The target is an AMIN-like domain-containing protein from Streptosporangiaceae.

Target sequence: MRSLSAPARVAVPLVCLALLTACGTARQAALPQSSPAPDTPTSTAEVEVDRSGIEPAVVTAVRYAAHGTYDRLVVDLKGAIPGYSVKWVDEFVQDGSGKPIDVHGGAYLQLTLFPANAHDDEGVSTWDGGPVYAANLGNLTHVVRTGDFEGRVGIGLVLARQAAFQLKEQGEPNRLVIDVAH

Starting minibinder sequence: GYVYTREEILDDMEDVRIKFVMNEAKKKANEKNNAEFLKELKNASKEELEEYREEYAAEALELRIKKKPIKSKFKYLKRRYKQLQEMLKEV

Predicted complex (target, then binder):
Amino acid sequence: MRSLSAPARVAVPLVCLALLTACGTARQAALPQSSPAPDTPTSTAEVEVDRSGIEPAVVTAVRYAAHGTYDRLVVDLKGAIPGYSVKWVDEFVQDGSGKPIDVHGGAYLQLTLFPANAHDDEGVSTWDGGPVYAANLGNLTHVVRTGDFEGRVGIGLVLARQAAFQLKEQGEPNRLVIDVAH
Amino acid sequence: GYVYTREEILDDMEDVRIKFVMNEAKKKANEKNNAEFLKELKNASKEELEEYREEYAAEALELRIKKKPIKSKFKYLKRRYKQLQEMLKEV
Repeated sequence: MRSLSAPARVAVPLVCLALLTACGTARQAALPQSSPAPDTPTSTAEVEVDRSGIEPAVVTAVRYAAHGTYDRLVVDLKGAIPGYSVKWVDEFVQDGSGKPIDVHGGAYLQLTLFPANAHDDEGVSTWDGGPVYAANLGNLTHVVRTGDFEGRVGIGLVLARQAAFQLKEQGEPNRLVIDVAH
Repeated sequence: GYVYTREEILDDMEDVRIKFVMNEAKKKANEKNNAEFLKELKNASKEELEEYREEYAAEALELRIKKKPIKSKFKYLKRRYKQLQEMLKEV
């Protein structure tokens, strides 16, 4: 009589990740783990980068998608990558009046770009929609436009829970990337 | 999918009004700085203009660079306020 209760016969599906090719097929034989682990964020530490004295960047889009272990938010930019801060806040506020923005989550991560605008020289918005976007990803539930004023562009990330994040600068084209762990 | 309430539209309109006042103050400060700069240029000797040519050029550039975002911000605030006024009619 064969025991079917033991998970010991489990093919080592983890092994299929060894080559970043995902193998696509389950195999009984273990494969060597030759690829690095997915680049999951490991820190909740706040970020600040000062780049005063440059021409303001222009935010042209904010995009987001779920990945295996994290959600990715991308800020598309025209011009040089500006300074920025990423900070945990208790609420988002409108940057002119200071009134709270009525959104609900488990944690709030405030991204601020400086110097930057989210409109062109004719005053036409370059980042359309909002002010609240339903992302509904693994942790990132909403994105909020918190402001476009005095050379500061504010982007609020509403999270289901506080989690590690990582901010990356990318070129060609210039953009900011924030990965937030699930 | 997000639907604005009347209260949220009114809050956004007040936010724009406050920003407009703040940008007007910035415009006045830039105009004052530019007027002071032009007075300095007018009073400078030919020798001073040549000796400090690069410093004068840098200040002129700085004043010009600050003027453009002030103008574009007024345009943005005016468009946004009009948009909010139209939205208010629908609620």

All structures and binding effects here are model predictions, so experiments might show something different.

Round 1. Does K26A, which trims a lysine in the binder's first helix to alanine, enhance predicted affinity? The starting design has no reliable placement on the target, so its contacts are unknown.

Result: No, predicted affinity is diminished. The variant has no reliable placement either, so no contact explains the loss. The starting design remains the parent sequence, the best so far and the base for each new replacement.

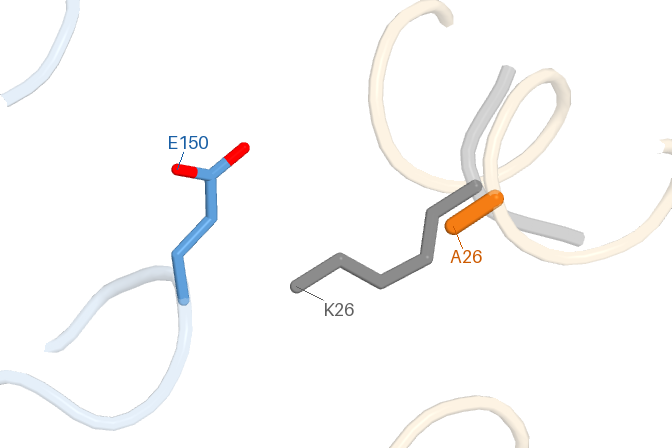
K26A with target Glu150, showing the old side chain in gray, the new one in orange and the target in blue. Dashes in these pictures mark polar contacts in a single prediction; only those that persist from model to model count as bonds in the text.

Round 2. Should you prioritize K68H/R79H when choosing binders to make? Two long, positive side chains in the binder's second helix, with no known partners, become mostly neutral histidines.

Result: There is no particular reason to, as predicted binding is about the same. The binding mode stays uncertain, and neither replacement is kept.

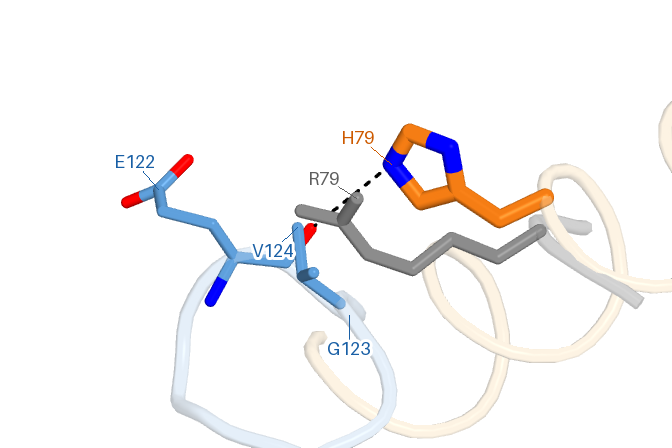
R79H with target Glu122, Gly123 and Val124, the old binder overlaid on the new pose.

Round 3. What's the verdict on K26S, which puts a small, polar serine in place of the binder's Lys26?

Result: Unfavourable, with weaker predicted binding. There are no trustworthy contacts to inspect, but with both alanine and serine falling short, lysine's length or charge may matter here.

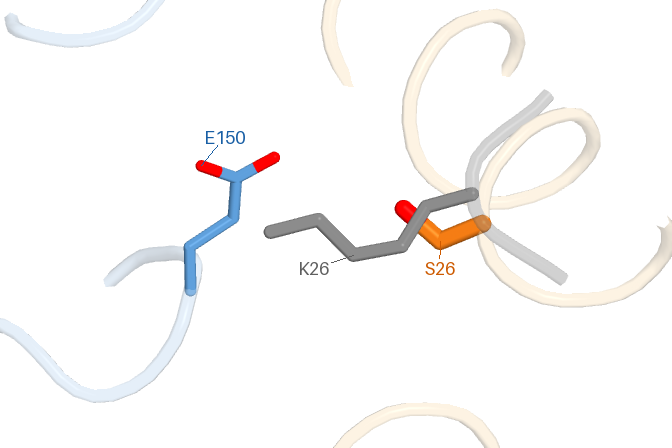
K26S with target Glu150, the old binder overlaid on the new pose.

Round 4. Does the S72K/Y76W variant hold onto the target as well as the parent sequence? In the second helix, it adds a positive charge and enlarges an aromatic side chain.

Result: No, it is predicted to hold on less well. Both new residues are bulkier, but without a settled pose or separate tests, neither can take the blame.

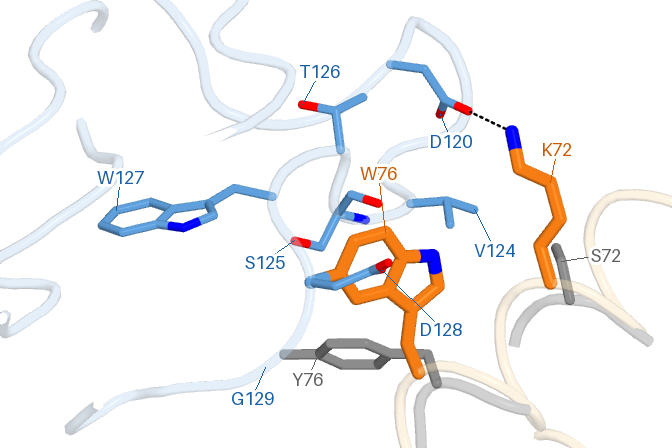
S72K/Y76W with target Asp120 and Val124 through Gly129, the old binder overlaid on the new pose.

Round 5. How does K75R change binding? This second-helix replacement keeps the positive charge but spreads it over arginine's broader tip.

Result: It leaves predicted binding much as it is. The binder's position remains unresolved, and Lys75 stays.

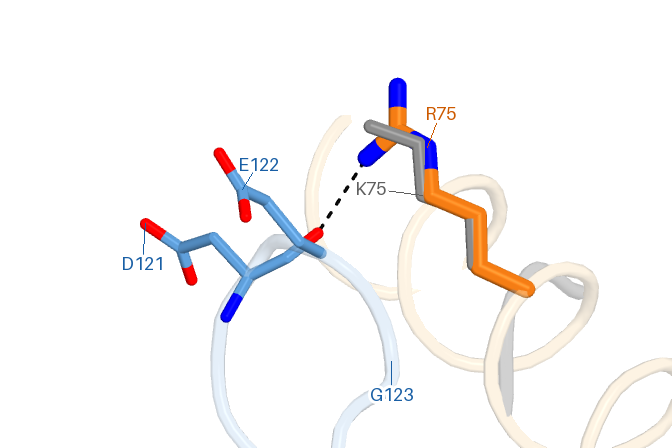
K75R with target Asp121, Glu122 and Gly123.

Round 6. Does D15N enhance affinity over the parent sequence? Asp15, in the binder's first helix, loses its negative charge while keeping nearly the same shape.

Result: No, computed affinity is diminished. That suggests the carboxylate is useful, though the pose is too uncertain to say how.

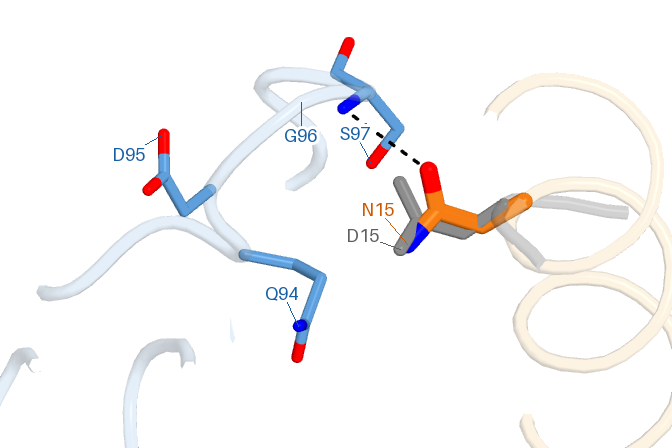
D15N with target Gln94, Asp95, Gly96 and Ser97, the old binder overlaid on the new pose.

Round 7. Should K19Y/I65K be a priority? It trades a first-helix lysine for an aromatic ring, and a hydrophobic second-helix isoleucine for a lysine.

Result: No, deprioritize it, because predicted binding falls. Either replacement could be responsible, and there are no dependable contacts to decide between them.

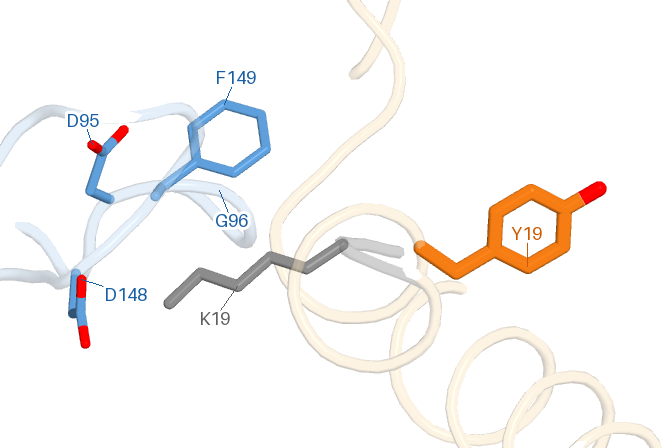
K19Y with target Asp95, Gly96, Asp148 and Phe149.

Round 8. What's the verdict on K75Y, which swaps the binder's flexible Lys75 for a neutral aromatic residue?

Result: Unfavourable, with weaker modelled binding. The pose is again unclear, but since arginine is tolerated and tyrosine is costly, this position may prefer a positive charge.

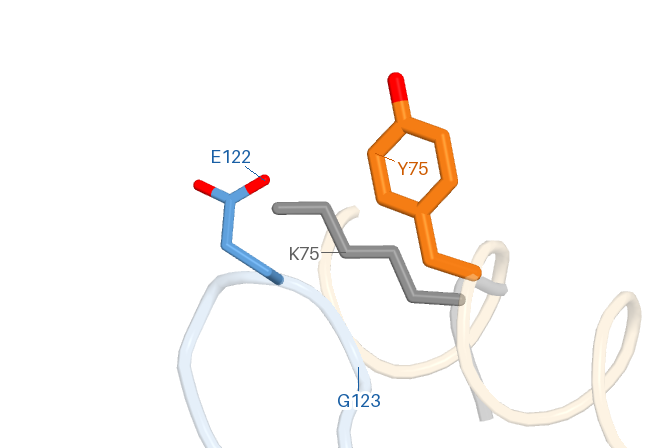
K75Y with target Glu122 and Gly123, the old binder overlaid on the new pose.

Round 9. Does the binder hold on as well with K73D? This shortens a second-helix side chain of unknown contacts and reverses its charge.

Result: Yes, and it is predicted to hold on far better. The complex now has a well-defined pose, in which binder Asp73 rests against target Phe149 and hydrogen bonds to the backbone of target Glu150. A short carboxylate can accept a hydrogen bond from a backbone amide, which lysine's side chain cannot, and this plausibly helps seat the helix. The K73D variant becomes the parent sequence.

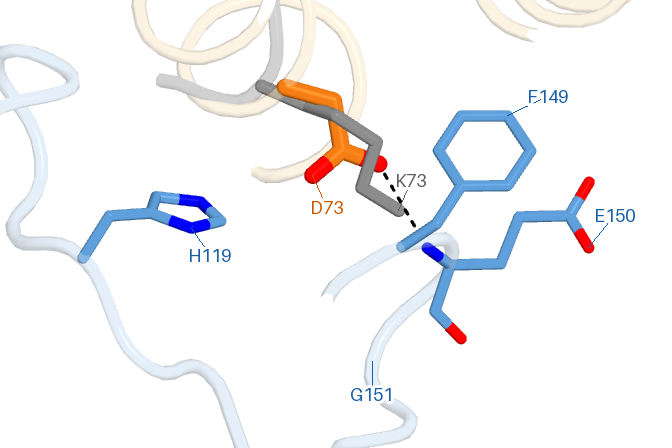
K73D with target His119, Phe149, Glu150 and Gly151.

Round 10. How does S72A/D73N change binding? Binder Ser72, which lies against target Asp121, loses its hydroxyl. Its neighbour Asp73, which contacts target Phe149 and the Glu150 backbone, becomes a neutral amide.

Result: It erodes predicted binding. Ala72 and Asn73 keep the packing contacts, but the backbone hydrogen bond disappears, and binder Asn23 loses touch with target Phe149. The missing bond is a likely cause, although the alanine may contribute. Both replacements are dropped.

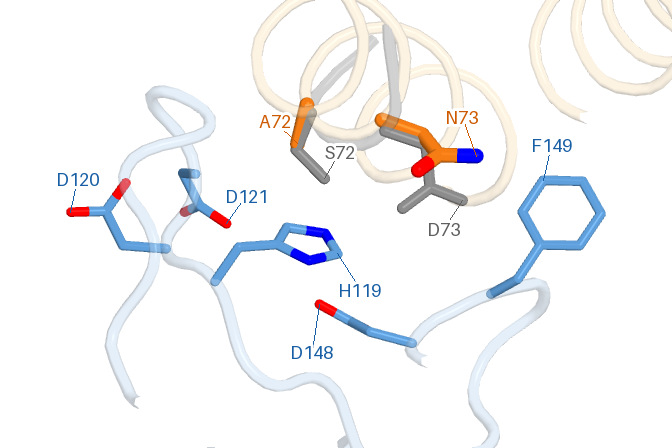
S72A/D73N with target His119, Asp120, Asp121, Asp148 and Phe149, the old binder overlaid on the new pose.

Round 11. Does K68H on its own enhance affinity? In the parent sequence, Lys68 forms a salt bridge with target Asp121.

Result: No, predicted affinity is comparable. His68 only grazes Asp121, and binder Ser72 loses its contact with that residue too. The salt bridge seems to add little in this pose, as is common when water competes for the charges. Lys68 stays.

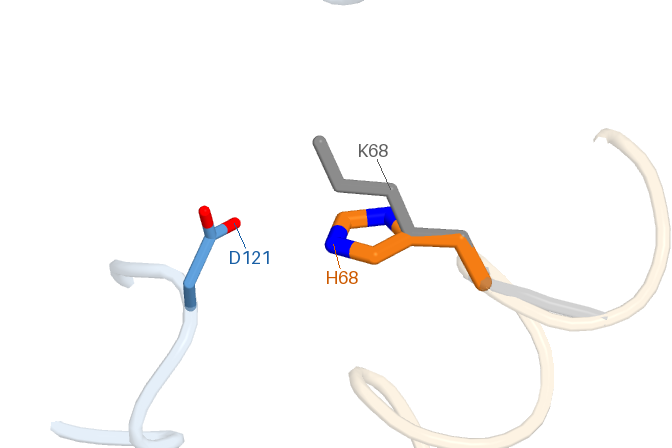
K68H with target Asp121, the old binder overlaid on the new pose.

Round 12. Should you prioritize D12E/L61Q? Asp12, in the binder's first helix, hydrogen bonds to target Gln94, while Leu61, in the second, has no lasting contact with the target.

Result: Yes, prioritize it, because predicted binding rises. The contacts do not explain why. The longer Glu12 gives up the hydrogen bond and merely brushes target Gln94 and Pro131, and Gln61 finds no consistent partner. Binder Arg80 also ends up near target Arg145, normally a repulsive pairing. Both replacements enter the parent sequence, though neither can be credited alone.

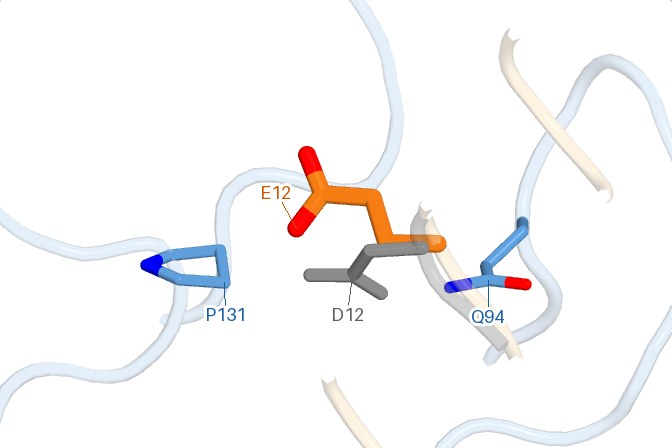
D12E with target Gln94 and Pro131.

Round 13. What's the verdict on M22K/S72T? Met22, in the binder's first helix, leans on target Phe149, and Ser72, in the second, touches target Asp121.

Result: Neutral, with predicted binding essentially unchanged. Both new residues keep those partners, with lysine's hydrocarbon stem perhaps standing in for methionine against the ring. Binder Asp73 loses a hydrogen bond that it makes to target His119 in the parent sequence, at no apparent net cost. The pair is not carried forward.

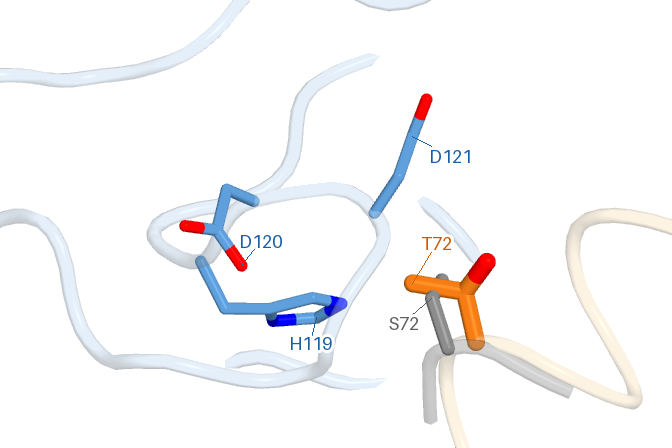
S72T with target His119, Asp120 and Asp121.

Round 14. Does the P69I variant hold onto the target as well as before? Pro69 sits in the binder's second helix and makes no persistent contact across the interface.

Result: Yes, and even better, according to the prediction. Ile69 nestles against target Pro56, Glu150 and Gly151. Nearby, binder Gln61 gains a hydrogen bond to the backbone of target Gly53, binder Ile65 meets target Glu55, and binder Lys68 switches its salt bridge from target Asp121 to Glu55.

Isoleucine probably helps in two ways. It offers a branched hydrophobic surface, and it restores the backbone amide hydrogen that proline lacks, which may let the helix settle along the target's loop. P69I joins the parent sequence.

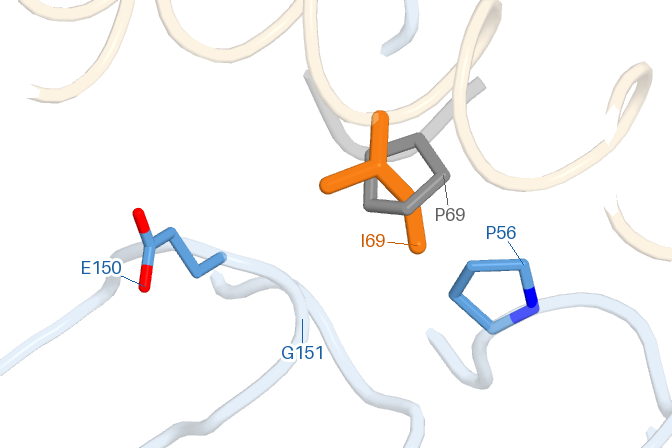
P69I with target Pro56, Glu150 and Gly151, the old binder overlaid on the new pose.

Round 15. How does I18Q/K32Y change binding? Both positions are in the binder's first helix, where Ile18 touches target Ser97 and Lys32 has no regular target partner.

Result: It leaves predicted binding about where it is. Gln18 still touches Ser97, and Tyr32 remains unengaged. Binder Asp15 gains a hydrogen bond to target Ser97, and binder Met22 reaches target Gly96, but these extra contacts bring no clear benefit. The parent sequence stands.

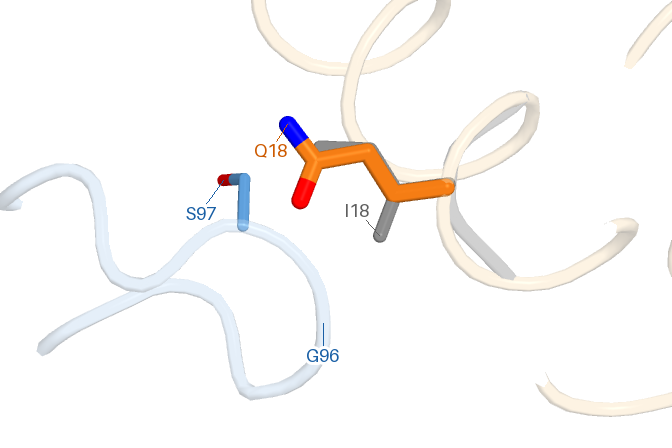
I18Q with target Gly96 and Ser97.

Round 16. Does K26R/E59L enhance affinity? Binder Lys26 lies against target Glu150 and forms a salt bridge with it, while Glu59, in the binder's second helix, makes no sustained target contact.

Result: No, predicted affinity is comparable. Arg26 preserves both the packing and the salt bridge, and Leu59 picks up no partner. Together with the earlier losses for alanine and serine, this suggests that position 26 suits a long, positive side chain. Neither replacement is kept.

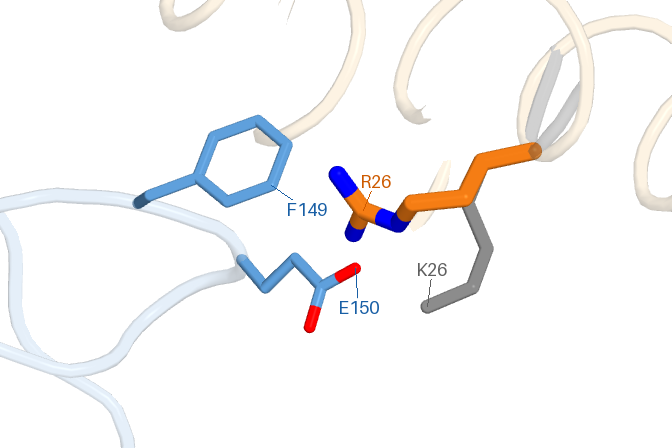
K26R with target Phe149 and Glu150.

The best design overall carries D12E/L61Q/P69I/K73D. It has a confidently modelled interface and is predicted to bind far better than the start.

Final sequence: GYVYTREEILDEMEDVRIKFVMNEAKKKANEKNNAEFLKELKNASKEELEEYREEYAAEAQELRIKKKIIKSDFKYLKRRYKQLQEMLKEV

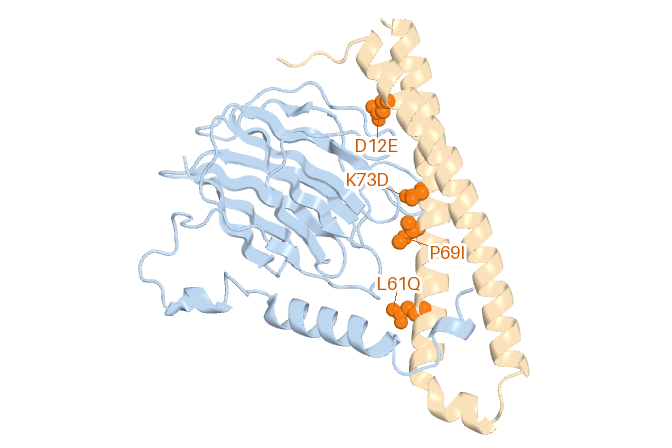
The whole final complex, with the target in pale blue, the binder in pale orange and side chains that differ from the start as orange spheres.

So what does this target want from a binder? The predictions most clearly favor two features of the second helix. One is aspartate at position 73, against target Phe149 and hydrogen bonded to His119 and the Glu150 backbone. The other is a hydrophobic, helix-compatible residue such as isoleucine at 69, against target Pro56, Glu150 and Gly151. Glutamate at 12 and glutamine at 61 are favored as a pair, for unclear reasons.

The predictions also favor lysine or arginine at binder positions 26 and 75, which face target Glu150 and Glu122, respectively. Aspartate is preferred over asparagine at 15, where it hydrogen bonds to the backbone of target Gly96 and Ser97. In the final model, binder Lys19, Met22 and Leu77 gather around target Phe149, Lys19 also pairs with target Asp95, and binder Tyr76 lies against target His119, though none of these residues is tested alone.

The predictions argue against lysine at binder position 73, proline at 69, small residues at 26 and tyrosine at 75, as well as the combinations S72K/Y76W, K19Y/I65K and S72A/D73N. Although the site is rich in acidic residues, positive charge is not favored everywhere: it appears to suit positions that reach a target carboxylate, while aspartate suits the two spots where it can bond to a loop's backbone.